The target is Holliday junction resolvase.

Target sequence: MASPAYNKRKGADWEISLRNEFRELGFDIERLHLNGADDEGDLVIRLDGKFVVIEAKNAKLEPSTFIKQMEDETENFRRNRGLDPEKVEGVVIVKRRGLSWRKALVLTTVERHFGLEGPL

Starting binder sequence: MEVKLEDVKKFAAFGGMKPIPDVPDEIDDEFSKKKVEHRKRTGKDMTEEERIKTMTDLLEESGEFKVVR

Predicted complex (target, then binder):
Amino acid sequence: MASPAYNKRKGADWEISLRNEFRELGFDIERLHLNGADDEGDLVIRLDGKFVVIEAKNAKLEPSTFIKQMEDETENFRRNRGLDPEKVEGVVIVKRRGLSWRKALVLTTVERHFGLEGPL
Amino acid sequence: MEVKLEDVKKFAAFGGMKPIPDVPDEIDDEFSKKKVEHRKRTGKDMTEEERIKTMTDLLEESGEFKVVR
């Protein structure tokens, strides 16, 4: 069974890889580091006046857990910056073993994917 | 309007990902463009000092803000 240190290093390597790959494509992307606050996600892209918060996973697929974490971290990111909800989105990016970073899984919800958010 | 240098420093420390209150999105968008252009041209990230100077210049060139200590 892999050690906690190995899993932490594996996760950090995935984050660094994603940041570097997105930067090569010209995205404005940064790694997020908490300074005593709630987790705000792993990476953020600034795009078209919005922030896309990324939860990066290099681990066994746990979709409900990953989405919940991403939603909580995205809300922390939004709240800590005083941003309106329409200015921030969240996604999960899950590494697929042995495949290009471009073949990674994007996890989101039906609501976010089809733009069904907003007042009922 | 006045913007404190410490707020510009905080903005720079977060790579421009923590907006300064009351500064319009247009200025943040232009900062983002300059950051991406810098990396493309030089192969390196702006330093924190370069971010501070870039954002200070953008704020003051807008004619709407002055950066103060």

All structures and binding effects described here come from computation, not from experiment.

The first mutant changes the binder's K to Q at position 18 and D to Y at position 29, and is predicted to bind about as well as the starting design. Loop position 18 only grazes target N80 and R81 with either side chain. In the binder's second helix, Y29 gives up the salt bridge to target R46 and rests against target G49. Binder D28 now pairs with R46, which may make up for the loss. Neither mutation is kept.

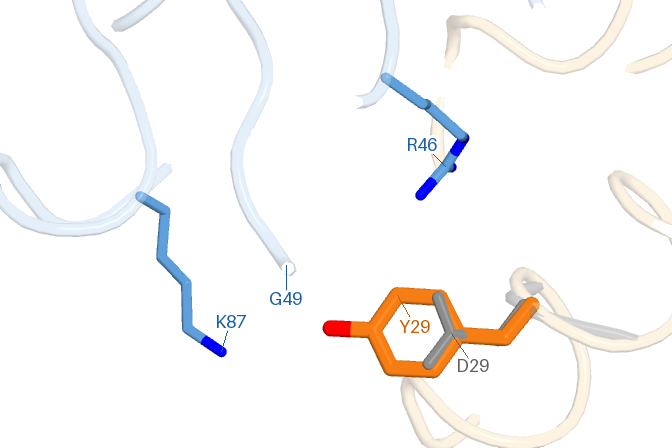
D to Y at position 29 with target R46, G49 and K87, showing the old side chain in gray, the new one in orange and target residues in blue. Dashes in these pictures mark polar contacts in a single prediction; only those that persist from model to model count as bonds in the text.

Changing S to I at position 32 and K to R at position 35 gives a far poorer predicted binder. In the starting design these second-helix residues face an acidic stretch of target strand: S32 hydrogen bonds to D28, and K35 forms salt bridges with D28 and E30. The mutant cannot be placed reliably on the target, so its contacts are unknown. Isoleucine has no hydroxyl to offer, but either mutation could be responsible.

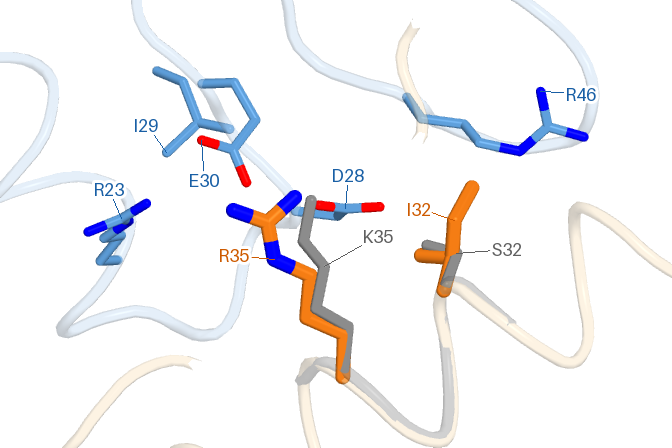
S to I at position 32 and K to R at position 35, superimposed on the earlier design's pose, with target R23, D28, I29, E30 and R46.

K to Y at position 18, together with D to A at position 25, is predicted to improve binding. Where lysine hardly reached the target, Y18 lies against target R81 and hydrogen bonds to the backbone of target N80. A tyrosine ring can cover an arginine side chain while leaving its hydroxyl free for such a bond. In the second helix, A25 loses the salt bridge to target K87 and only brushes target R46. The tyrosine looks the likelier source of the gain, though it is not tested alone. This mutant becomes the best design so far, and both mutations carry forward.

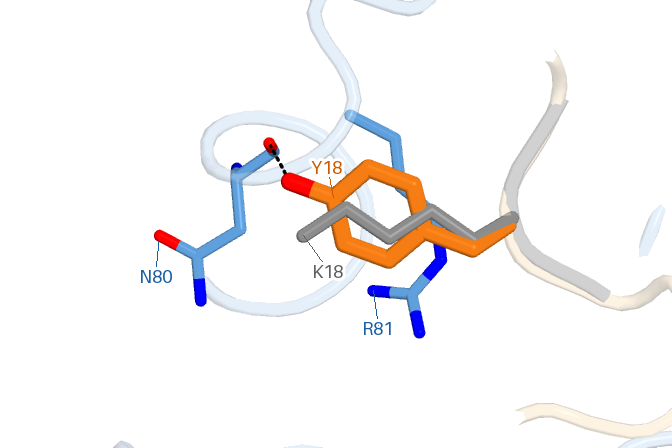
K to Y at position 18, with target N80 and R81.

With S to N at position 32 and K to N at position 35, the binder is predicted to bind much more weakly than the best design so far. N32 sits against target D28 without the serine's hydrogen bond, and the short, neutral N35 forms neither of the lysine's salt bridges. Binder V36 also comes away from target G26 and D28. The acidic strand seems to need partners of the right length and charge.

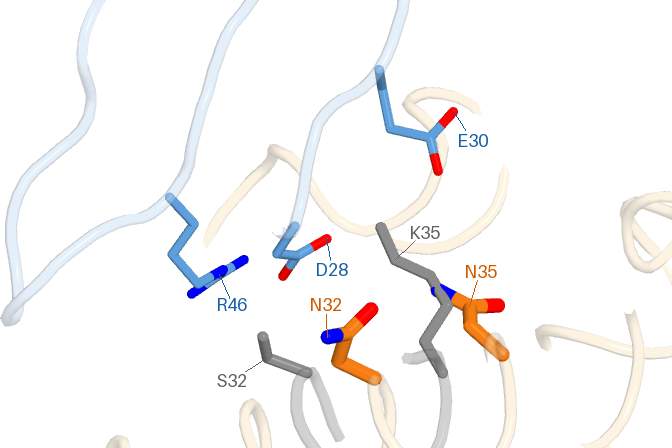
S to N at position 32 and K to N at position 35, with target D28, E30 and R46.

The next mutant has Y to R at position 18 and P to Q at position 19, a pair computed to be strongly unfavorable. R18 loses the tyrosine's hydrogen bond and packing, and brings a positive charge near target R46 and R81. P19 had rested on target F51 and R81, whereas Q19 lies against L83. Binder D29 also loses its salt bridge to R46. Charge repulsion and a looser loop without proline are both plausible causes.

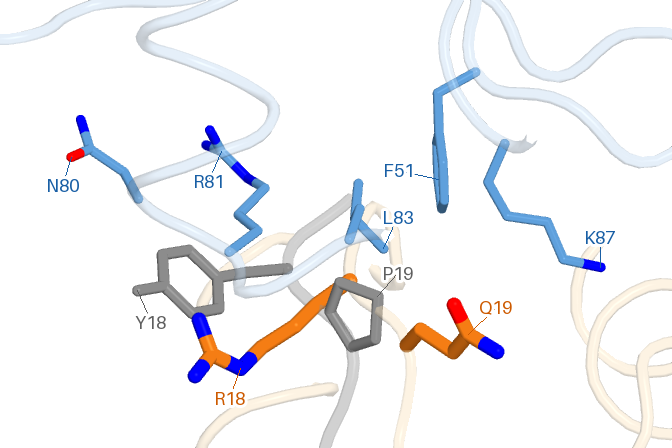
Y to R at position 18 and P to Q at position 19, with target F51, N80, R81, L83 and K87.

A to R at position 25 and D to Y at position 45 are together predicted to impair binding. R25 makes only glancing contact with target G49, and its charge is probably a poor match for a site near target R46 and K87. In the loop after the second helix, Y45 lies against target R23 and E30 and hydrogen bonds to E30, but the aspartate's salt bridge to R23 is gone. The new contacts apparently do not cover the cost.

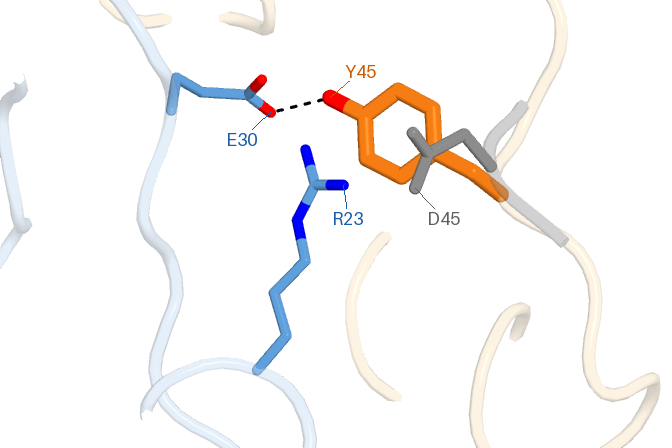
D to Y at position 45, with target R23 and E30.

A mutant with Y to M at position 18 and R to Q at position 39 is a much poorer predicted binder. M18 still leans on target R81 but loses the hydrogen bond to target N80, and binder P19 slips off target F51. Q39, in the second helix, removes a positive charge from beside target R23 but also gives up most of the arginine's contact with it. Any relief from repulsion seems outweighed by these losses.

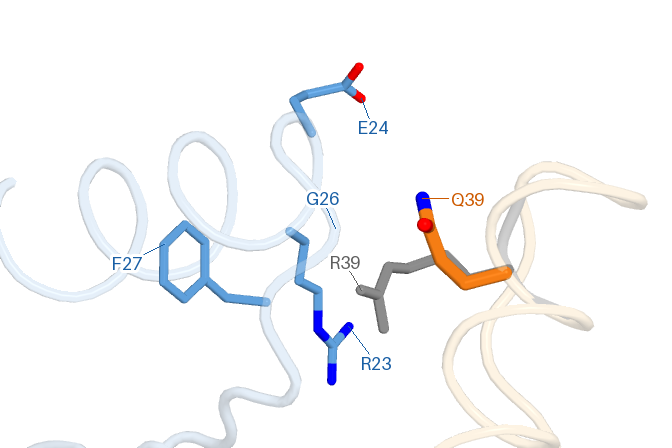
R to Q at position 39, with target R23, E24, G26 and F27.

Combining S to L at position 32 with K to E at position 40 is predicted to be very harmful. Position 40, in the second helix, has no lasting contact with the target in either form. L32 presses on target D28 in place of the hydrogen bond, binder V36 leaves target G26 and D28, and binder D29 separates from target R46. This suggests that a larger side chain at 32 props the helix away, although the charge reversal at 40 may contribute.

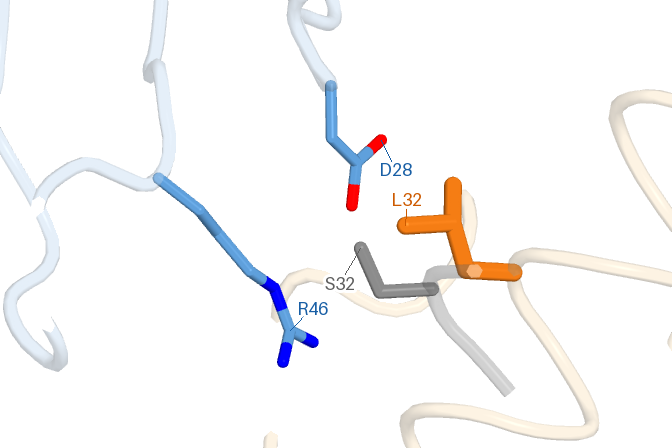
S to L at position 32, with target D28 and R46.

S to G at position 32, paired with D to V at position 45, is also computed to be highly unfavorable. G32 has no hydroxyl for target D28, and glycine tends to destabilize helices. V45 cannot form the salt bridge to target R23. Binder R39 gains a hydrogen bond to the R23 backbone, seemingly too little in return. Small size alone may not be enough at 32, though the change at 45 clouds that reading.

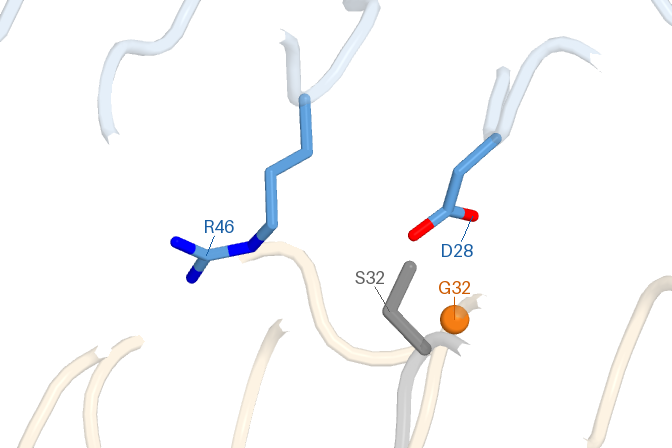
S to G at position 32, with target D28 and R46.

Mutating F to N at position 14 and P to T at position 19 is predicted to impair binding severely. F14, in the first helix, had rested on target N35, while the new asparagine finds no stable partner. T19 keeps contact with target F51 but trades R81 for L83. Binder Y18 loses its hydrogen bond to target N80, and binder D29 its salt bridge to target R46. The rigid proline may help position the neighboring tyrosine.

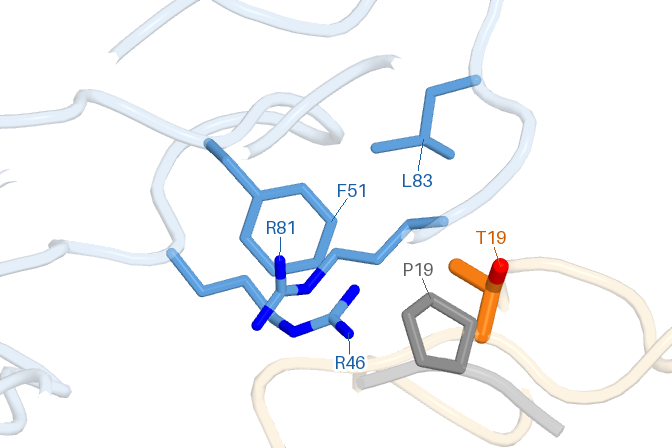
P to T at position 19, with target R46, F51, R81 and L83.

A to D at position 25 and D to L at position 28 yield a binder predicted to bind more tightly. The restored D25 forms salt bridges with target R46 and K87, hydrogen bonds to R46 through its backbone, and lies against target G49 and K87. L28, also in the second helix, settles against R46, which the aspartate there had only skimmed. Binder D29 adds a hydrogen bond to the G49 backbone, and binder P19 shifts from target F51 to L83.

Leucine can cover an arginine's hydrocarbon stem while nearby acids pair with its charged tip. D25 did not bridge to R46 in the starting design, so the two mutations may be cooperating. Both are kept, and this is now the best design so far.

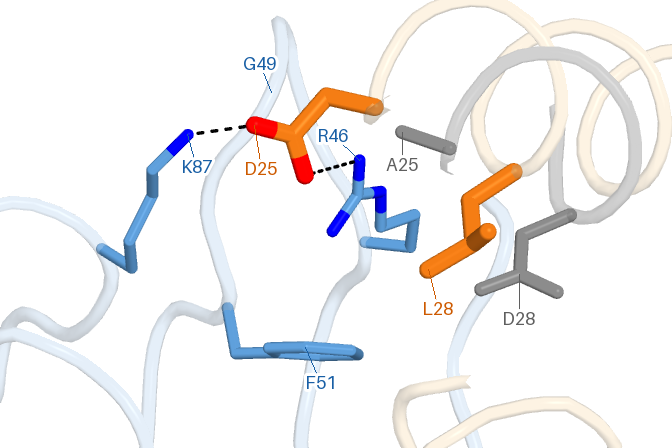
A to D at position 25 and D to L at position 28, with target R46, G49, F51 and K87.

Introducing D to Y at position 25 and V to F at position 36 makes a far poorer predicted binder than the best design so far. The mutant has no dependable modelled placement on the target. Tyrosine removes the charge that paired with target R46 and K87, and phenylalanine may be too large where V36 sat against target G26 and D28, but both explanations are conjecture.

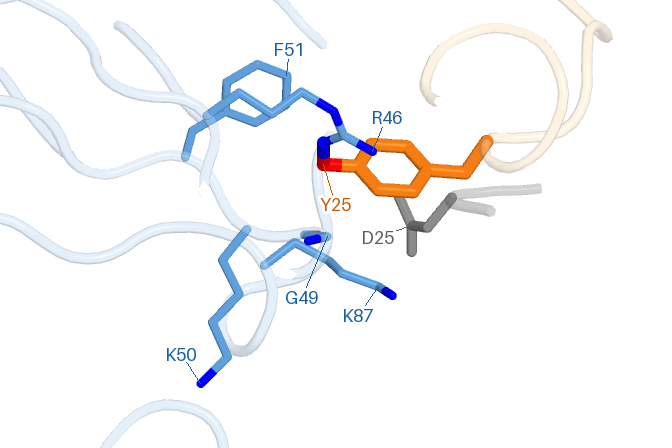
D to Y at position 25, with target R46, G49, K50, F51 and K87.

The binder is predicted to bind far more weakly with P to K at position 19 and D to G at position 29. K19 stays against target L83 but leaves R81, and binder Y18 again loses its hydrogen bond to target N80. G29 forfeits both the salt bridge to target R46 and the hydrogen bond to target G49, and binder D25 lets go of its R46 salt bridge too. Both mutations add backbone flexibility, which may spread the disruption.

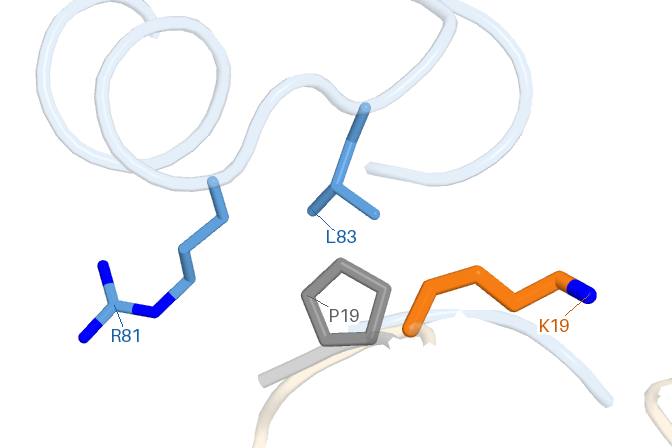
P to K at position 19, with target R81 and L83.

F to Q at position 14 with D to Q at position 29 is predicted to be harmful. Q14 gains a hydrogen bond to target R81, which the phenylalanine had only grazed. The neutral Q29, however, loses the salt bridge to target R46 and the hydrogen bond to target G49, and binder D25 parts from target K87. Tyrosine was tolerated at 29 while binder D28 could take over the pairing with R46; with leucine now at 28, that fallback is missing.

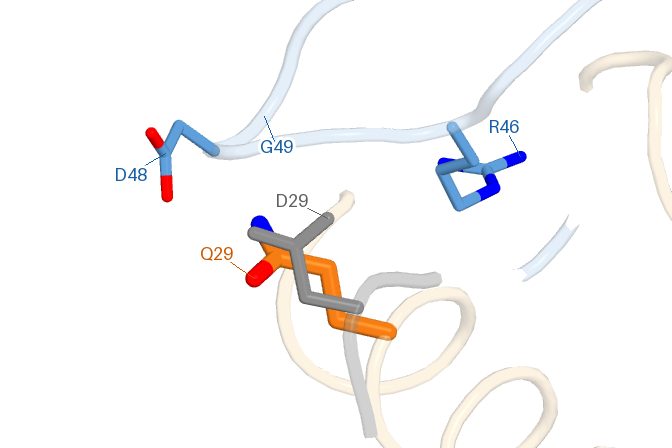
D to Q at position 29, with target R46, D48 and G49.

Another mutant carries L to I at position 28 and K to R at position 35, and is computed to be markedly unfavorable. I28 still rests on target R46. R35 keeps the salt bridges to target D28 and E30 but brings its charge close to target R23. Binder D25 and D29 lose their hydrogen bonds to target R46 and G49, respectively. The surviving contacts do little to explain so large a drop, though repulsion or a shifted helix could play a part.

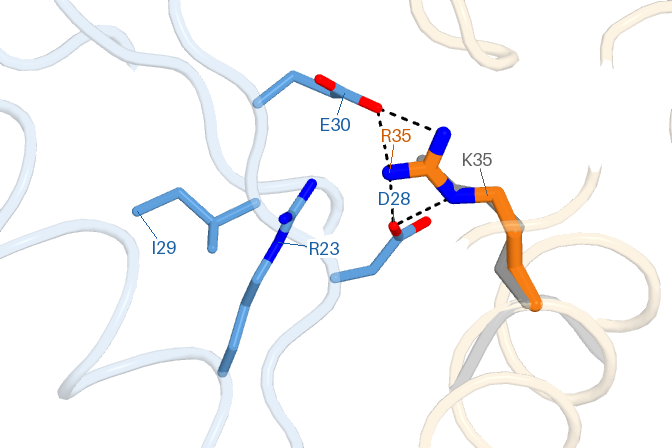
K to R at position 35, with target R23, D28, I29 and E30.

M to I at position 17 and L to Y at position 28 are predicted to impair binding greatly, and no trustworthy placement emerges for the mutant. In the best design so far, the loop residue M17 nestles among target D28, I29, E30, V44, R46 and F51, with a backbone hydrogen bond to R81. The shorter, branched isoleucine may not fill that site as flexible methionine does, or tyrosine at 28 may crowd R46.

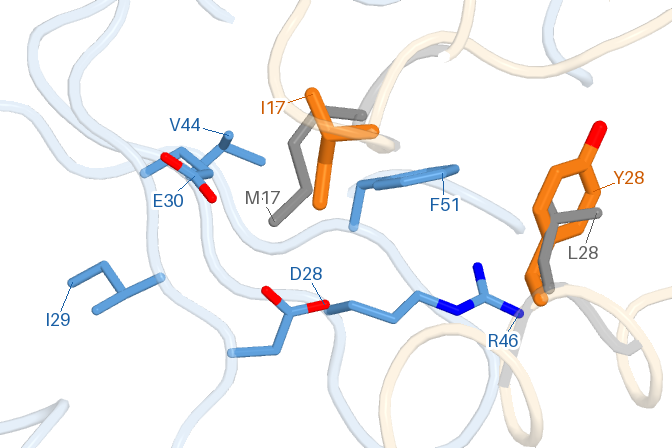
M to I at position 17 and L to Y at position 28, with target D28, I29, E30, V44, R46 and F51.

With D to L at position 29 and D to N at position 45, the result is a much poorer predicted binder. L29 lies against target R46 without the aspartate's salt bridge or its hydrogen bond to target G49, and binder D25 also loses its bonds to R46. N45 hardly reaches target R23. Asparagine is nearly the same shape as aspartate, so that contact probably depends on charge.

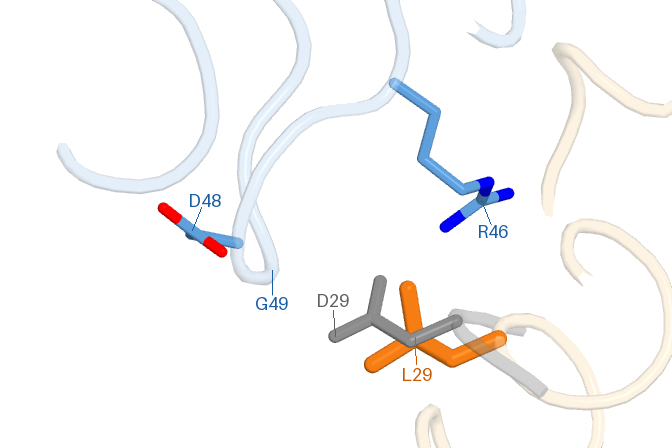
D to L at position 29, with target R46, D48 and G49.

The best design overall is the mutant that restored D25 and introduced L28. It is predicted to bind far more tightly than the starting design, with a confidently modelled interface. Because position 25 returned to aspartate, its only net mutations are K to Y at position 18 and D to L at position 28.

Final binder sequence: MEVKLEDVKKFAAFGGMYPIPDVPDEILDEFSKKKVEHRKRTGKDMTEEERIKTMTDLLEESGEFKVVR

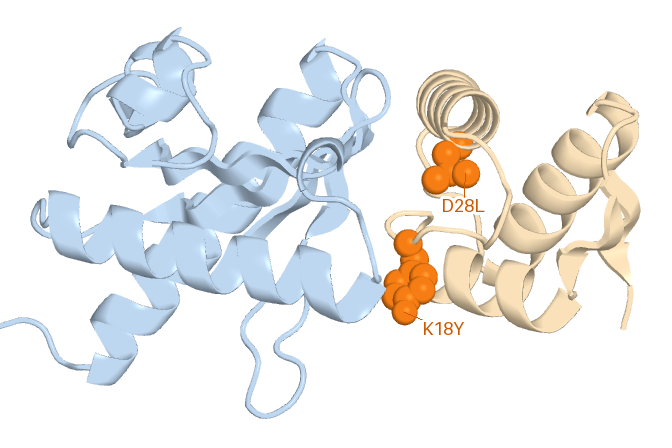
The whole final complex, with the target in pale blue, the binder in pale orange and side chains that differ from the start as orange spheres.

For this target, the predictions favor a loop that seats a flexible hydrophobic side chain, M17, in the site formed by target D28, I29, E30, V44, R46 and F51. Beside it, they favor Y18 to cover target R81 and bond to the N80 backbone, and P19 against target R81 and L83. Along the second helix, the favored arrangement is acidic D25 and D29 with hydrophobic L28 around target R46, with D25 also reaching target K87. Farther on, a small hydroxyl at S32 and the charge of K35 suit the target's acidic D28 and E30, compact V36 fits against target G26 and D28, and D45 pairs with target R23.

The predictions disfavor arginine at binder positions 18, 25 and 35, all near basic target residues, as well as replacing P19 or S32, removing the acid at 45, or removing the acid at 29 once leucine occupies 28. Aromatic rings at 25, 28 and 36 and isoleucine at 17 and 28 also appear only in poorer predicted binders. Every mutant carries two mutations, so these preferences for individual positions remain inferences.